# Side-chain requirements at the interface with a DUF2188 domain

A tyrosine on one of the target's strands offers a binder both an aromatic surface and a hydrogen-bonding hydroxyl, with aliphatic side chains and charged loops around it. The target is a DUF2188 domain-containing protein from Bacillaceae, possibly a single domain of it, and the binder is a helical minibinder of 91 residues. All structures and binding outcomes here are computed, not measured.

Target sequence: MSRMIVTVKRGKKWANILDGNYRSSSTHLTQQDAIEVAKNRAQQKGYEHVIYRKDGTIREVNKYLPLTIQK

Starting binder sequence: DAVSVDEMSEATLRKQSRHGLRFFRSFARDAGVLPESEIESLTEEKLERLSADTLREFLREYRKFIRSEDMVAHVPSLAAALESLMEEAAQ

Structure prediction before any mutation:
């Protein structure tokens, strides 16, 4: 089952939130740092990665196949 | 870099609204502040029936939720807004 991880601005920092599990989000000082962490998770697990702009619109959506499928 | 909701094409409005609804439903379910029946009633099928102008209204409200430092606190208001928009479209 494909899940979604989102990268969003939270206050002065950037957070990654896995859908249905906001308590496990990670936080980072910059969008780029947040994106790198979320991308690594999305690539490993086959998540869809949605990157939000500061204004709340979507900047980018990336879809990945999980590494176990790609083997 | 910023793209106004008012200037989005219909295709973009629908794509962003689908992603927004999927995330909102999952987030609301995990936060546990809405009845499951209410979350289940907010379907992609109902979303796809909305006009472009109505989807702009949804995305304006969704942006308030997604930009909030306390997203849990905004769940009831966004759910109510979406329910109202979907009910209006059904008439």
């Amino acid at each position: 089952m494909s899940r979604m991880i989102v990268t969003v601005k939270r206050g002065k920092k950037w957070a990654n939130i896995l859908d249905g599990n906001y308590r496990s989000s990670s936080t980072h000082l910059t969008q780029q740092d947040a994106i790198e962490v979320a991308k690594n998770r999305a690539q490993q697990k086959g998540y869809e990665h949605v990157i939000y702009r500061k204004d709340g619109t979507i900047r980018e959506v990336n879809k990945y196949l999980p590494l176990t499928i790609q083997k | 870099d910023a793209v106004s909701v008012d200037e989005m094409s219909e295709a973009t409005l629908r794509k962003q609204s689908r992603h927004g609804l999927r995330f909102f439903r999952s987030f609301a379910r995990d936060a546990g502040v809405l009845p499951e029946s209410e979350i289940e009633s907010l379907t992609e099928e109902k979303l796809e029936r909305l006009s472009a102008d109505t989807l702009r209204e949804f995305l304006r409200e969704y942006r308030k939720f997604i930009r909030s430092e306390d997203m849990v606190a905004h769940v009831p208001s966004l759910a109510a807004a979406l329910e109202s928009l979907m009910e209006e479209a059904a008439q």

The binder initially meets the target mainly through helices 1 and 4, with its own Tyr62 packed against and hydrogen-bonded to that tyrosine, target Tyr52. Mutations are always in the binder. Each trial is made on, and compared with, the best design so far, called the reference.

## The two contact helices

Trial 1 is Ile66Val in helix 4, where the isoleucine packs against target Val8, Tyr52 and Gly56. Computed binding improves over the starting design, and the variant becomes the reference. Valine, one carbon smaller, keeps Tyr52 and Gly56 but gives up Val8. Elsewhere, binder His19 reaches target Val50, while binder Met71 leaves target Ile17. The helices may settle slightly differently, but the contacts give no clear reason for the gain.

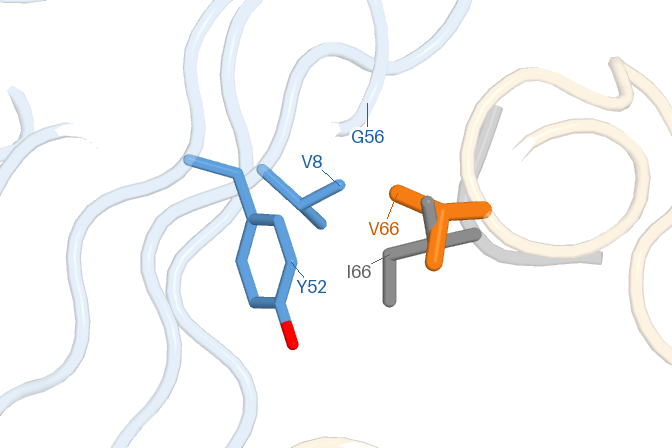
Ile66Val beside target Val8, Tyr52 and Gly56, with the old side chain gray, the new one orange and target residues blue, as in all close-ups. Each close-up shows one of several predicted models, with close polar atoms joined by dashes; the text counts only contacts that most of the models share.

Trial 2 is Phe27Val/Asp30Ala/Arg63Lys. In helix 1, Phe27 lies on target Gly20 and Tyr22, and Asp30 on target Gly20 and Asn21; in helix 4, Arg63 rests on target Gly56. Following these mutations, the complex is predicted to be more stable, and all three are carried forward. Val27 retains Gly20, Ala30 only grazes the loop, and Lys63 covers both Gly56 and Thr57. Binder Ser26 gains a hydrogen bond to the backbone of target Gly20, and binder Ala31 meets target Tyr22. Smaller side chains may let helix 1 approach this loop more closely, although no single mutation can be credited.

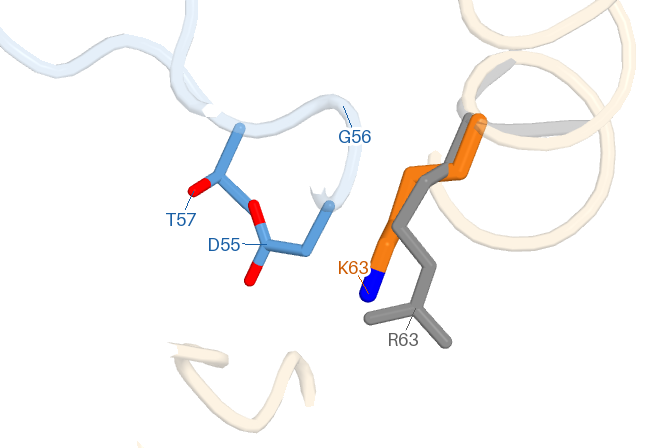
Arg63Lys with target Asp55, Gly56 and Thr57.

Trial 3, Phe23Pro, replaces a helix 1 ring that packs against target Met4, Val6 and Ile17. In the modelled complex, the variant binds far less favorably than the reference, and it is discarded. Proline touches Met4 and Val50 but leaves Val6 and Ile17, and binder Ala31 loses target Tyr22. The likely cost is twofold: a hydrophobic patch is uncovered, and proline lacks the backbone NH that a helix needs for regular hydrogen bonding.

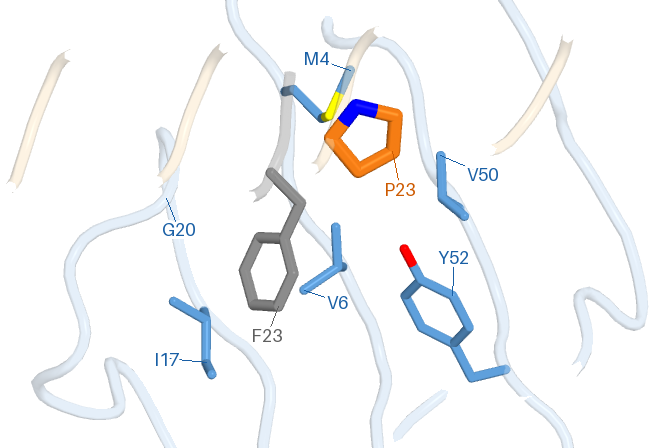
Phe23Pro among target Met4, Val6, Ile17 and Val50.

Trial 4, Val66Ile, restores the original residue where valine touches target Tyr52 and Gly56. Binding is expected to hold about level, so valine stays. Isoleucine regains target Val8, and its backbone hydrogen-bonds to target Arg10. The advantage of valine in trial 1 thus does not reappear in this background, suggesting that either branched aliphatic residue can fit.

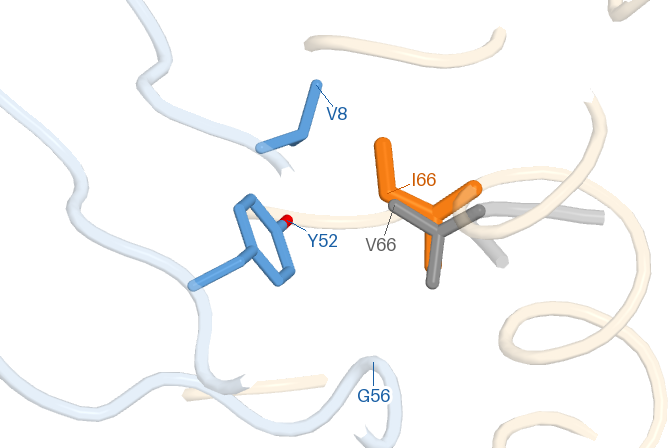
Val66Ile with target Val8, Tyr52 and Gly56.

## Helix 1 and the N-terminal loop

Trial 5 is Thr12Asp/His19Tyr, both in helix 1. Thr12 has no persistent target contact, whereas His19 hydrogen-bonds to target Glu48 and packs on Ile58 and Val61. The pair is a predicted improvement and forms the new reference. Tyr19 keeps these interactions and also packs against Glu48 and Val50, while Asp12 stays clear of the target. A larger ring with a hydroxyl plausibly suits a hydrophobic patch bordered by a carboxylate, though an indirect contribution from Asp12 cannot be excluded.

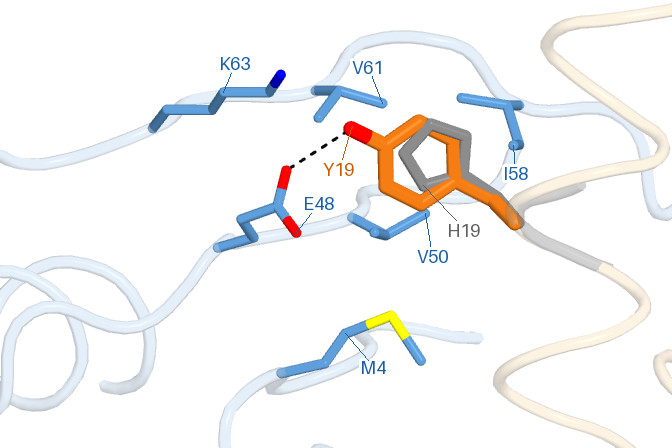
His19Tyr with target Glu48, Val50, Ile58 and Val61.

Trial 6 is Ala2Val/Val3Arg/Gly20Ser. In the N-terminal loop, Ala2 touches target Asp55, and Val3 packs on target Arg53 and makes a backbone hydrogen bond to Asp55; binder Gly20, in helix 1, just brushes target Tyr52. Adding these mutations should leave binding about the same, and they are not kept. All three new residues make only marginal contact. Binder Tyr19 also loses target Ile58, while binder Met71 gains target Tyr22. The N-terminal contacts appear to contribute little.

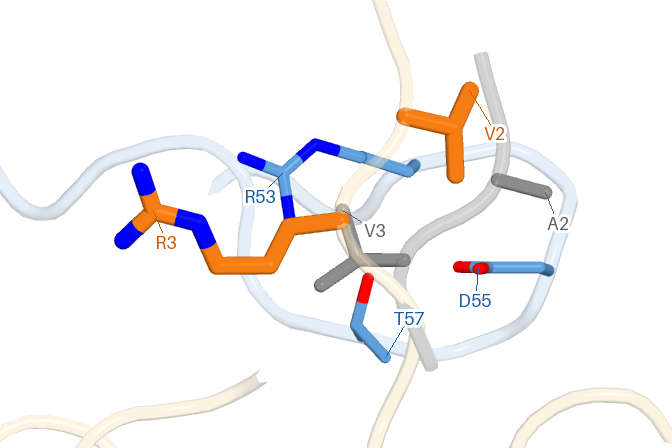
Val3Arg and Ala2Val near target Arg53, Asp55 and Thr57.

Trial 7, Ala2Glu, changes only the alanine that lies against target Asp55. Computed binding is essentially flat, and Ala2 remains. The glutamate scarcely reaches Asp55. Like charges could repel here, but a flexible terminus probably lets the side chain turn toward solvent.

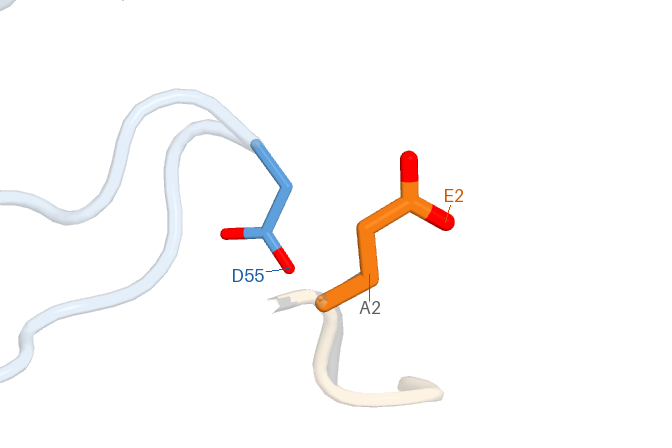
Ala2Glu next to target Asp55.

## The end of helix 4 and the face of helix 1

Trial 8 is Arg67Val in helix 4, where the arginine lies across target Asp55 and Gly56. Following the mutation, the modelled complex is about equally stable, and the reference is unchanged. Valine makes only glancing contact with target residues 8 to 10 and 54 to 56. Binder Lys63 picks up Asp55, while binder Glu69 loses its hydrogen bond to the backbone of target Gly11. The arginine's charge seems dispensable, perhaps because Lys63 can partly take its place.

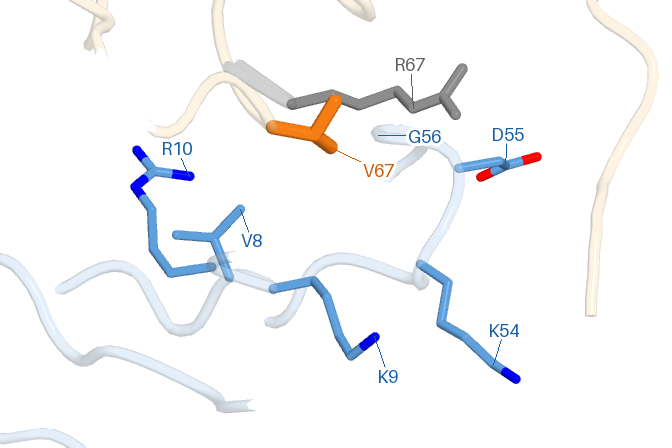
Arg67Val near target Val8, Lys9, Arg10, Lys54, Asp55 and Gly56.

Trial 9, Phe24Leu, alters a helix 1 residue with no lasting target contact. The variant is predicted to bind about as favorably as the reference and is not adopted. Leucine also stays off the target, although binder Arg22 gains target Met1 and binder Met71 gains target Ile17. Exchanging hydrophobic residues here presumably leaves the binding face largely intact.

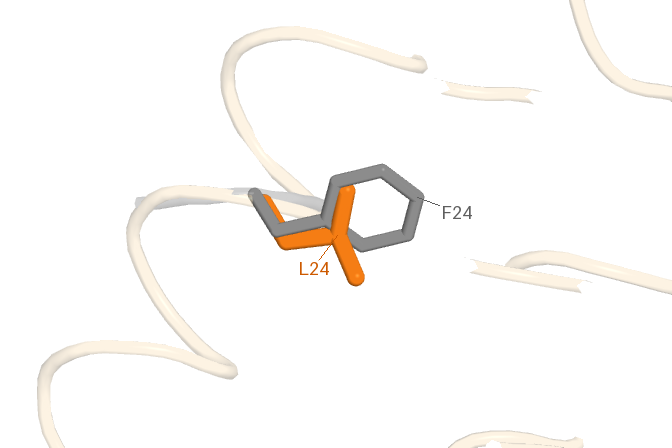
Phe24Leu, with no target residue close enough to be drawn.

Trial 10, Arg67His, again replaces the arginine over target Asp55 and Gly56. Binding is expected to fall sharply, so Arg67 stays. Histidine keeps both contacts and adds hydrogen bonds to the backbone of target Lys54 and Gly56. However, binder Val66 loses Gly56 and its backbone bond to target Arg10, and binder Lys63 loses target Thr57. Since valine is tolerated, the loss of charge is an unlikely explanation. More probably, the rigid ring engages the loop in a way that displaces its neighbors on helix 4.

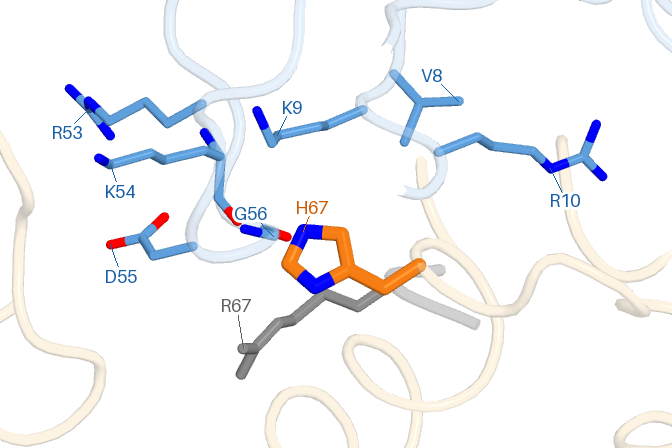
Arg67His against target Lys54, Asp55 and Gly56.

Trial 11 is Tyr19Ser/Lys63Tyr/Ser68Lys. Tyr19 hydrogen-bonds to target Glu48 and covers Val50, Ile58 and Val61; Lys63 rests on target Gly56 and Thr57; and Ser68, just past helix 4, makes a backbone hydrogen bond to target Arg10. The prediction is a large regression, and the variant is dropped. It cannot be placed reliably on the target, so its contacts are unknown. Removing the broad Tyr19 ring is a plausible cause, but added bulk at position 63 or a lysine near target Arg10 could also contribute.

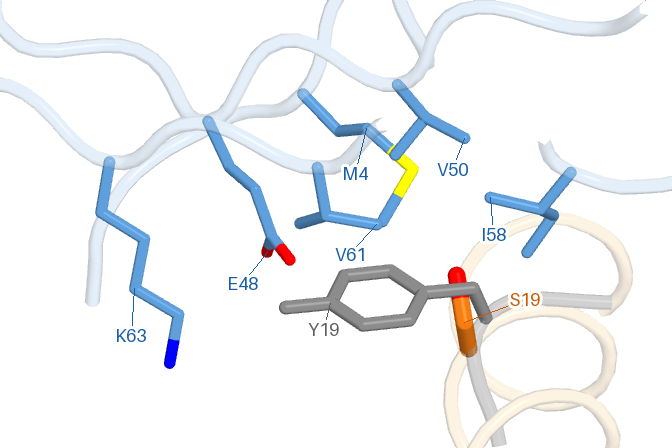
Tyr19Ser with target Glu48, Val50, Ile58 and Val61.

Trial 12 is Lys15Gly/Arg22His in helix 1. Lys15 touches target Val61, and Arg22 packs on target Met4 and forms a salt bridge with Glu48. These mutations should make little difference to binding, and neither is retained. Gly15 has no regular contact, and His22 packs on target Met1 and Met4 without the salt bridge. That ion pair may be worth little because water competes for it, or the added methionine contact may compensate.

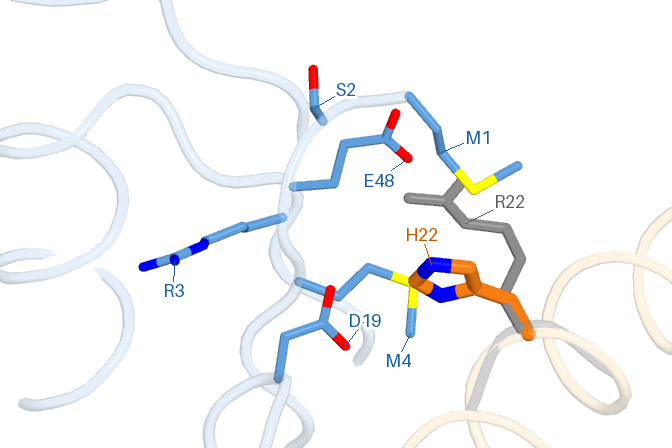
Arg22His near target Met1, Met4 and Glu48.

Trial 13 is Phe23Tyr/Arg67Tyr, replacing the ring on target Met4, Val6 and Ile17 and the arginine on target Asp55 and Gly56. Computed binding is far poorer than for the reference, which stands. Tyr23 loses Ile17, and binder Ser26 loses its hydrogen bond to target Asp19. Tyr67 shifts onto Lys54 and Asp55, bonding to the Lys54 backbone as histidine did. Either a hydroxyl in the hydrophobic patch or another ring at position 67 could be responsible.

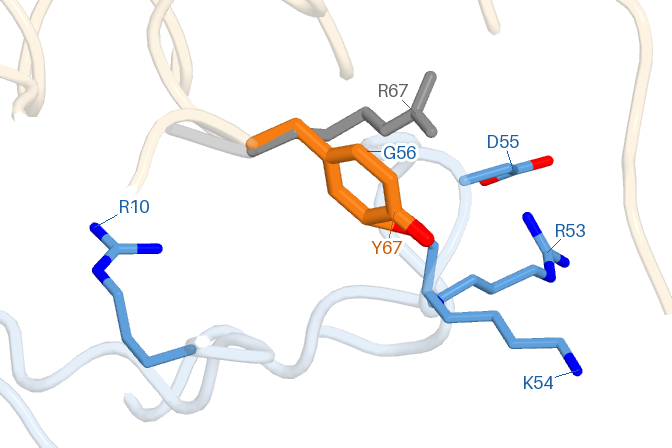
Arg67Tyr beside target Lys54, Asp55 and Gly56.

## The flanking loops and the central strands

Trial 14, Ala31Gly, removes a helix 1 methyl group that touches target Tyr22. The complex is predicted to be about as stable as before, and alanine is kept. Glycine barely reaches the ring, so this small peripheral contact probably adds little.

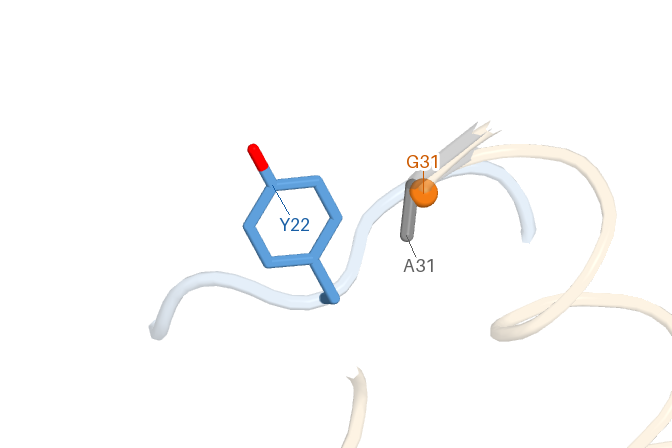
Ala31Gly beside target Tyr22.

Trial 15 is Ala31Val/Val66Tyr. Ala31 touches target Tyr22, while Val66 packs on target Tyr52 and Gly56 and bonds through its backbone to target Arg10. In the modelled complex, the variant binds less favorably, and it is set aside. Val31 keeps Tyr22. Tyr66 spreads over Val8, Tyr52 and residues 54 to 56, and hydrogen-bonds to the backbone of Lys9 and Arg53, but the Arg10 bond is gone. Binder Lys63 gains a salt bridge with target Asp55, yet binder Phe23 loses target Met4 and binder Ser26 loses target Asp19. The large ring may lever helix 1 out of position, although it is not tested apart from Val31.

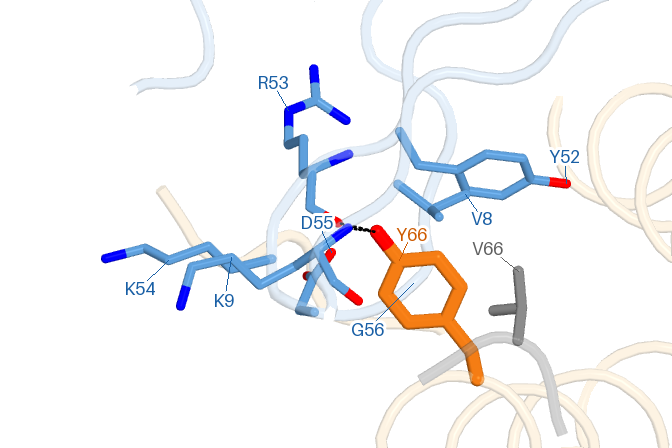
Val66Tyr among target Val8, Lys9, Tyr52, Arg53 and Gly56.

Trial 16 is Ser26Phe/Arg67Leu/Glu69Lys. Ser26 hydrogen-bonds to target Asp19 and the Gly20 backbone, Arg67 lies on target Asp55 and Gly56, and the loop residue Glu69 packs on target Arg10 and bonds to the Gly11 backbone. Binding is expected to fall, and the reference is retained. Phe26 packs on Asp19 and Gly20 without hydrogen bonds, Leu67 preserves the arginine's packing, and Lys69 only skims Arg10 and Gly11. The lost hydrogen bonds and a positive charge near Arg10 are plausible causes that this trial cannot separate.

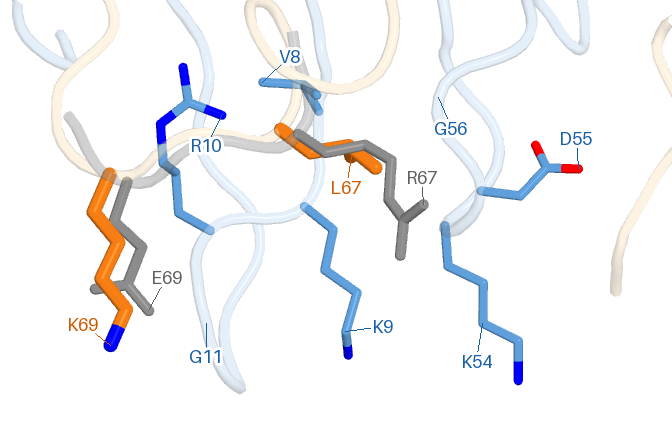
Arg67Leu and Glu69Lys with target Arg10, Gly11, Asp55 and Gly56.

Trial 17, Glu69Asp, shortens the acidic side chain that contacts target Arg10 and Gly11. Predicted binding shows no real change, and Glu69 remains. Aspartate keeps the hydrogen bond to the Gly11 backbone but no longer packs on Arg10, suggesting that the extra reach is unnecessary.

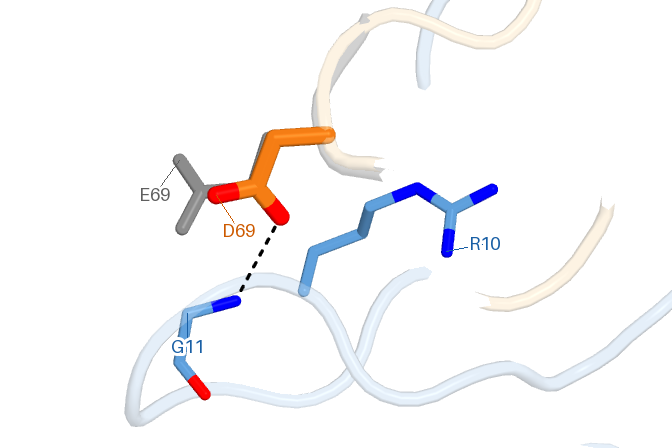
Glu69Asp with target Arg10 and Gly11.

Trial 18 is Val3Glu/Gln16Val/Phe23Gln. Val3 contacts target Arg53 and Asp55; Gln16, in helix 1, packs on target Thr57 and Ile58 and hydrogen-bonds to the Ile58 backbone; and Phe23 covers target Met4, Val6 and Ile17. These mutations should make binding much weaker, and they are rejected. No dependable arrangement of the complex emerges. Glutamine is a poor chemical match for the hydrophobic patch, and valine cannot make the side-chain hydrogen bond of Gln16, so either change may contribute. Position 3 is a less likely cause, given trial 6.

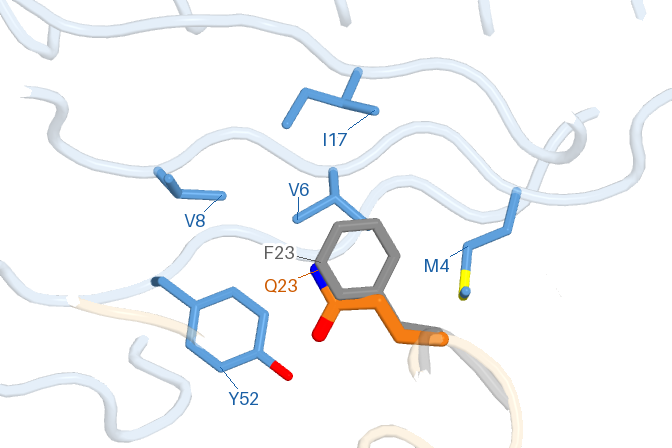
Phe23Gln laid onto the earlier design's pose, with target Met4, Val6, Val8, Ile17 and Tyr52.

Trial 19 is Arg22Tyr/Val27Ala. Arg22 packs on target Met4 and pairs with Glu48, while Val27 now only grazes target Asn21 and Tyr22. Computed binding is poorer, and the reference stands. Tyr22 of the binder packs on target Met1 and Met4 and hydrogen-bonds to Asp19, and Ala27 touches target Gly20. Binder Phe23 loses Met4. Because trial 12 tolerates loss of the salt bridge, the likelier explanation is that the tyrosine crowds Phe23, though Ala27 may share responsibility.

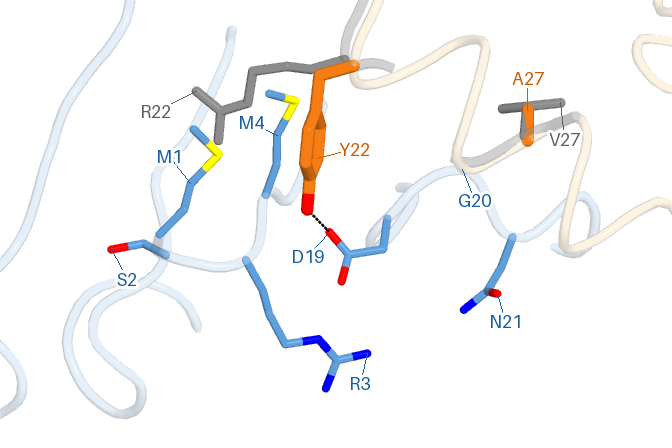
Arg22Tyr and Val27Ala near target Met1, Met4, Asp19 and Gly20.

## The complete interface

The best design is that of trial 5, which carries Thr12Asp/His19Tyr/Phe27Val/Asp30Ala/Arg63Lys/Ile66Val. It is predicted to bind far better than the starting design, with a confidently modelled interface.

Final binder sequence: DAVSVDEMSEADLRKQSRYGLRFFRSVARAAGVLPESEIESLTEEKLERLSADTLREFLREYKKFVRSEDMVAHVPSLAAALESLMEEAAQ

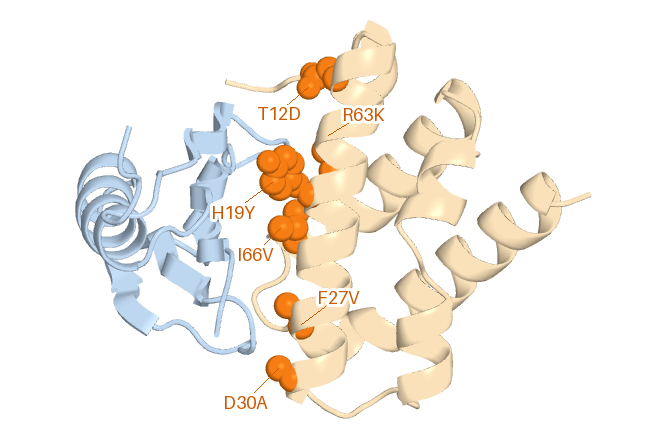
The final complex, with the target pale blue, the binder pale orange and side chains that differ from the start as orange spheres.

The predictions favor a binder that covers the target's hydrophobic strands with well-fitted rings. Binder Phe23 lies on target Met4, Val6 and Ile17, and every variant that replaces it fares far worse, although only proline is tested alone. Binder Tyr19 spans target Val50, Ile58 and Val61 while hydrogen-bonding to Glu48. Binder Tyr62, never mutated here, pairs with target Tyr52, and a modest aliphatic residue, valine or isoleucine, fits beside it at position 66.

Around this core, the predictions favor compact side chains at binder positions 27 and 30 and lysine at 63, supported as a group. They are also consistent with keeping the hydrogen bonds of Gln16 and Ser26 and an acidic residue at 69. The N-terminal loop and position 24 appear permissive. The changes to avoid are proline or polar groups at 23, loss of the ring at 19, a ring at 67, and probably tyrosine at 22 or 66. Against this target, new contacts tend to accompany weaker predicted binding when they come at the expense of those made by Phe23 or Val66.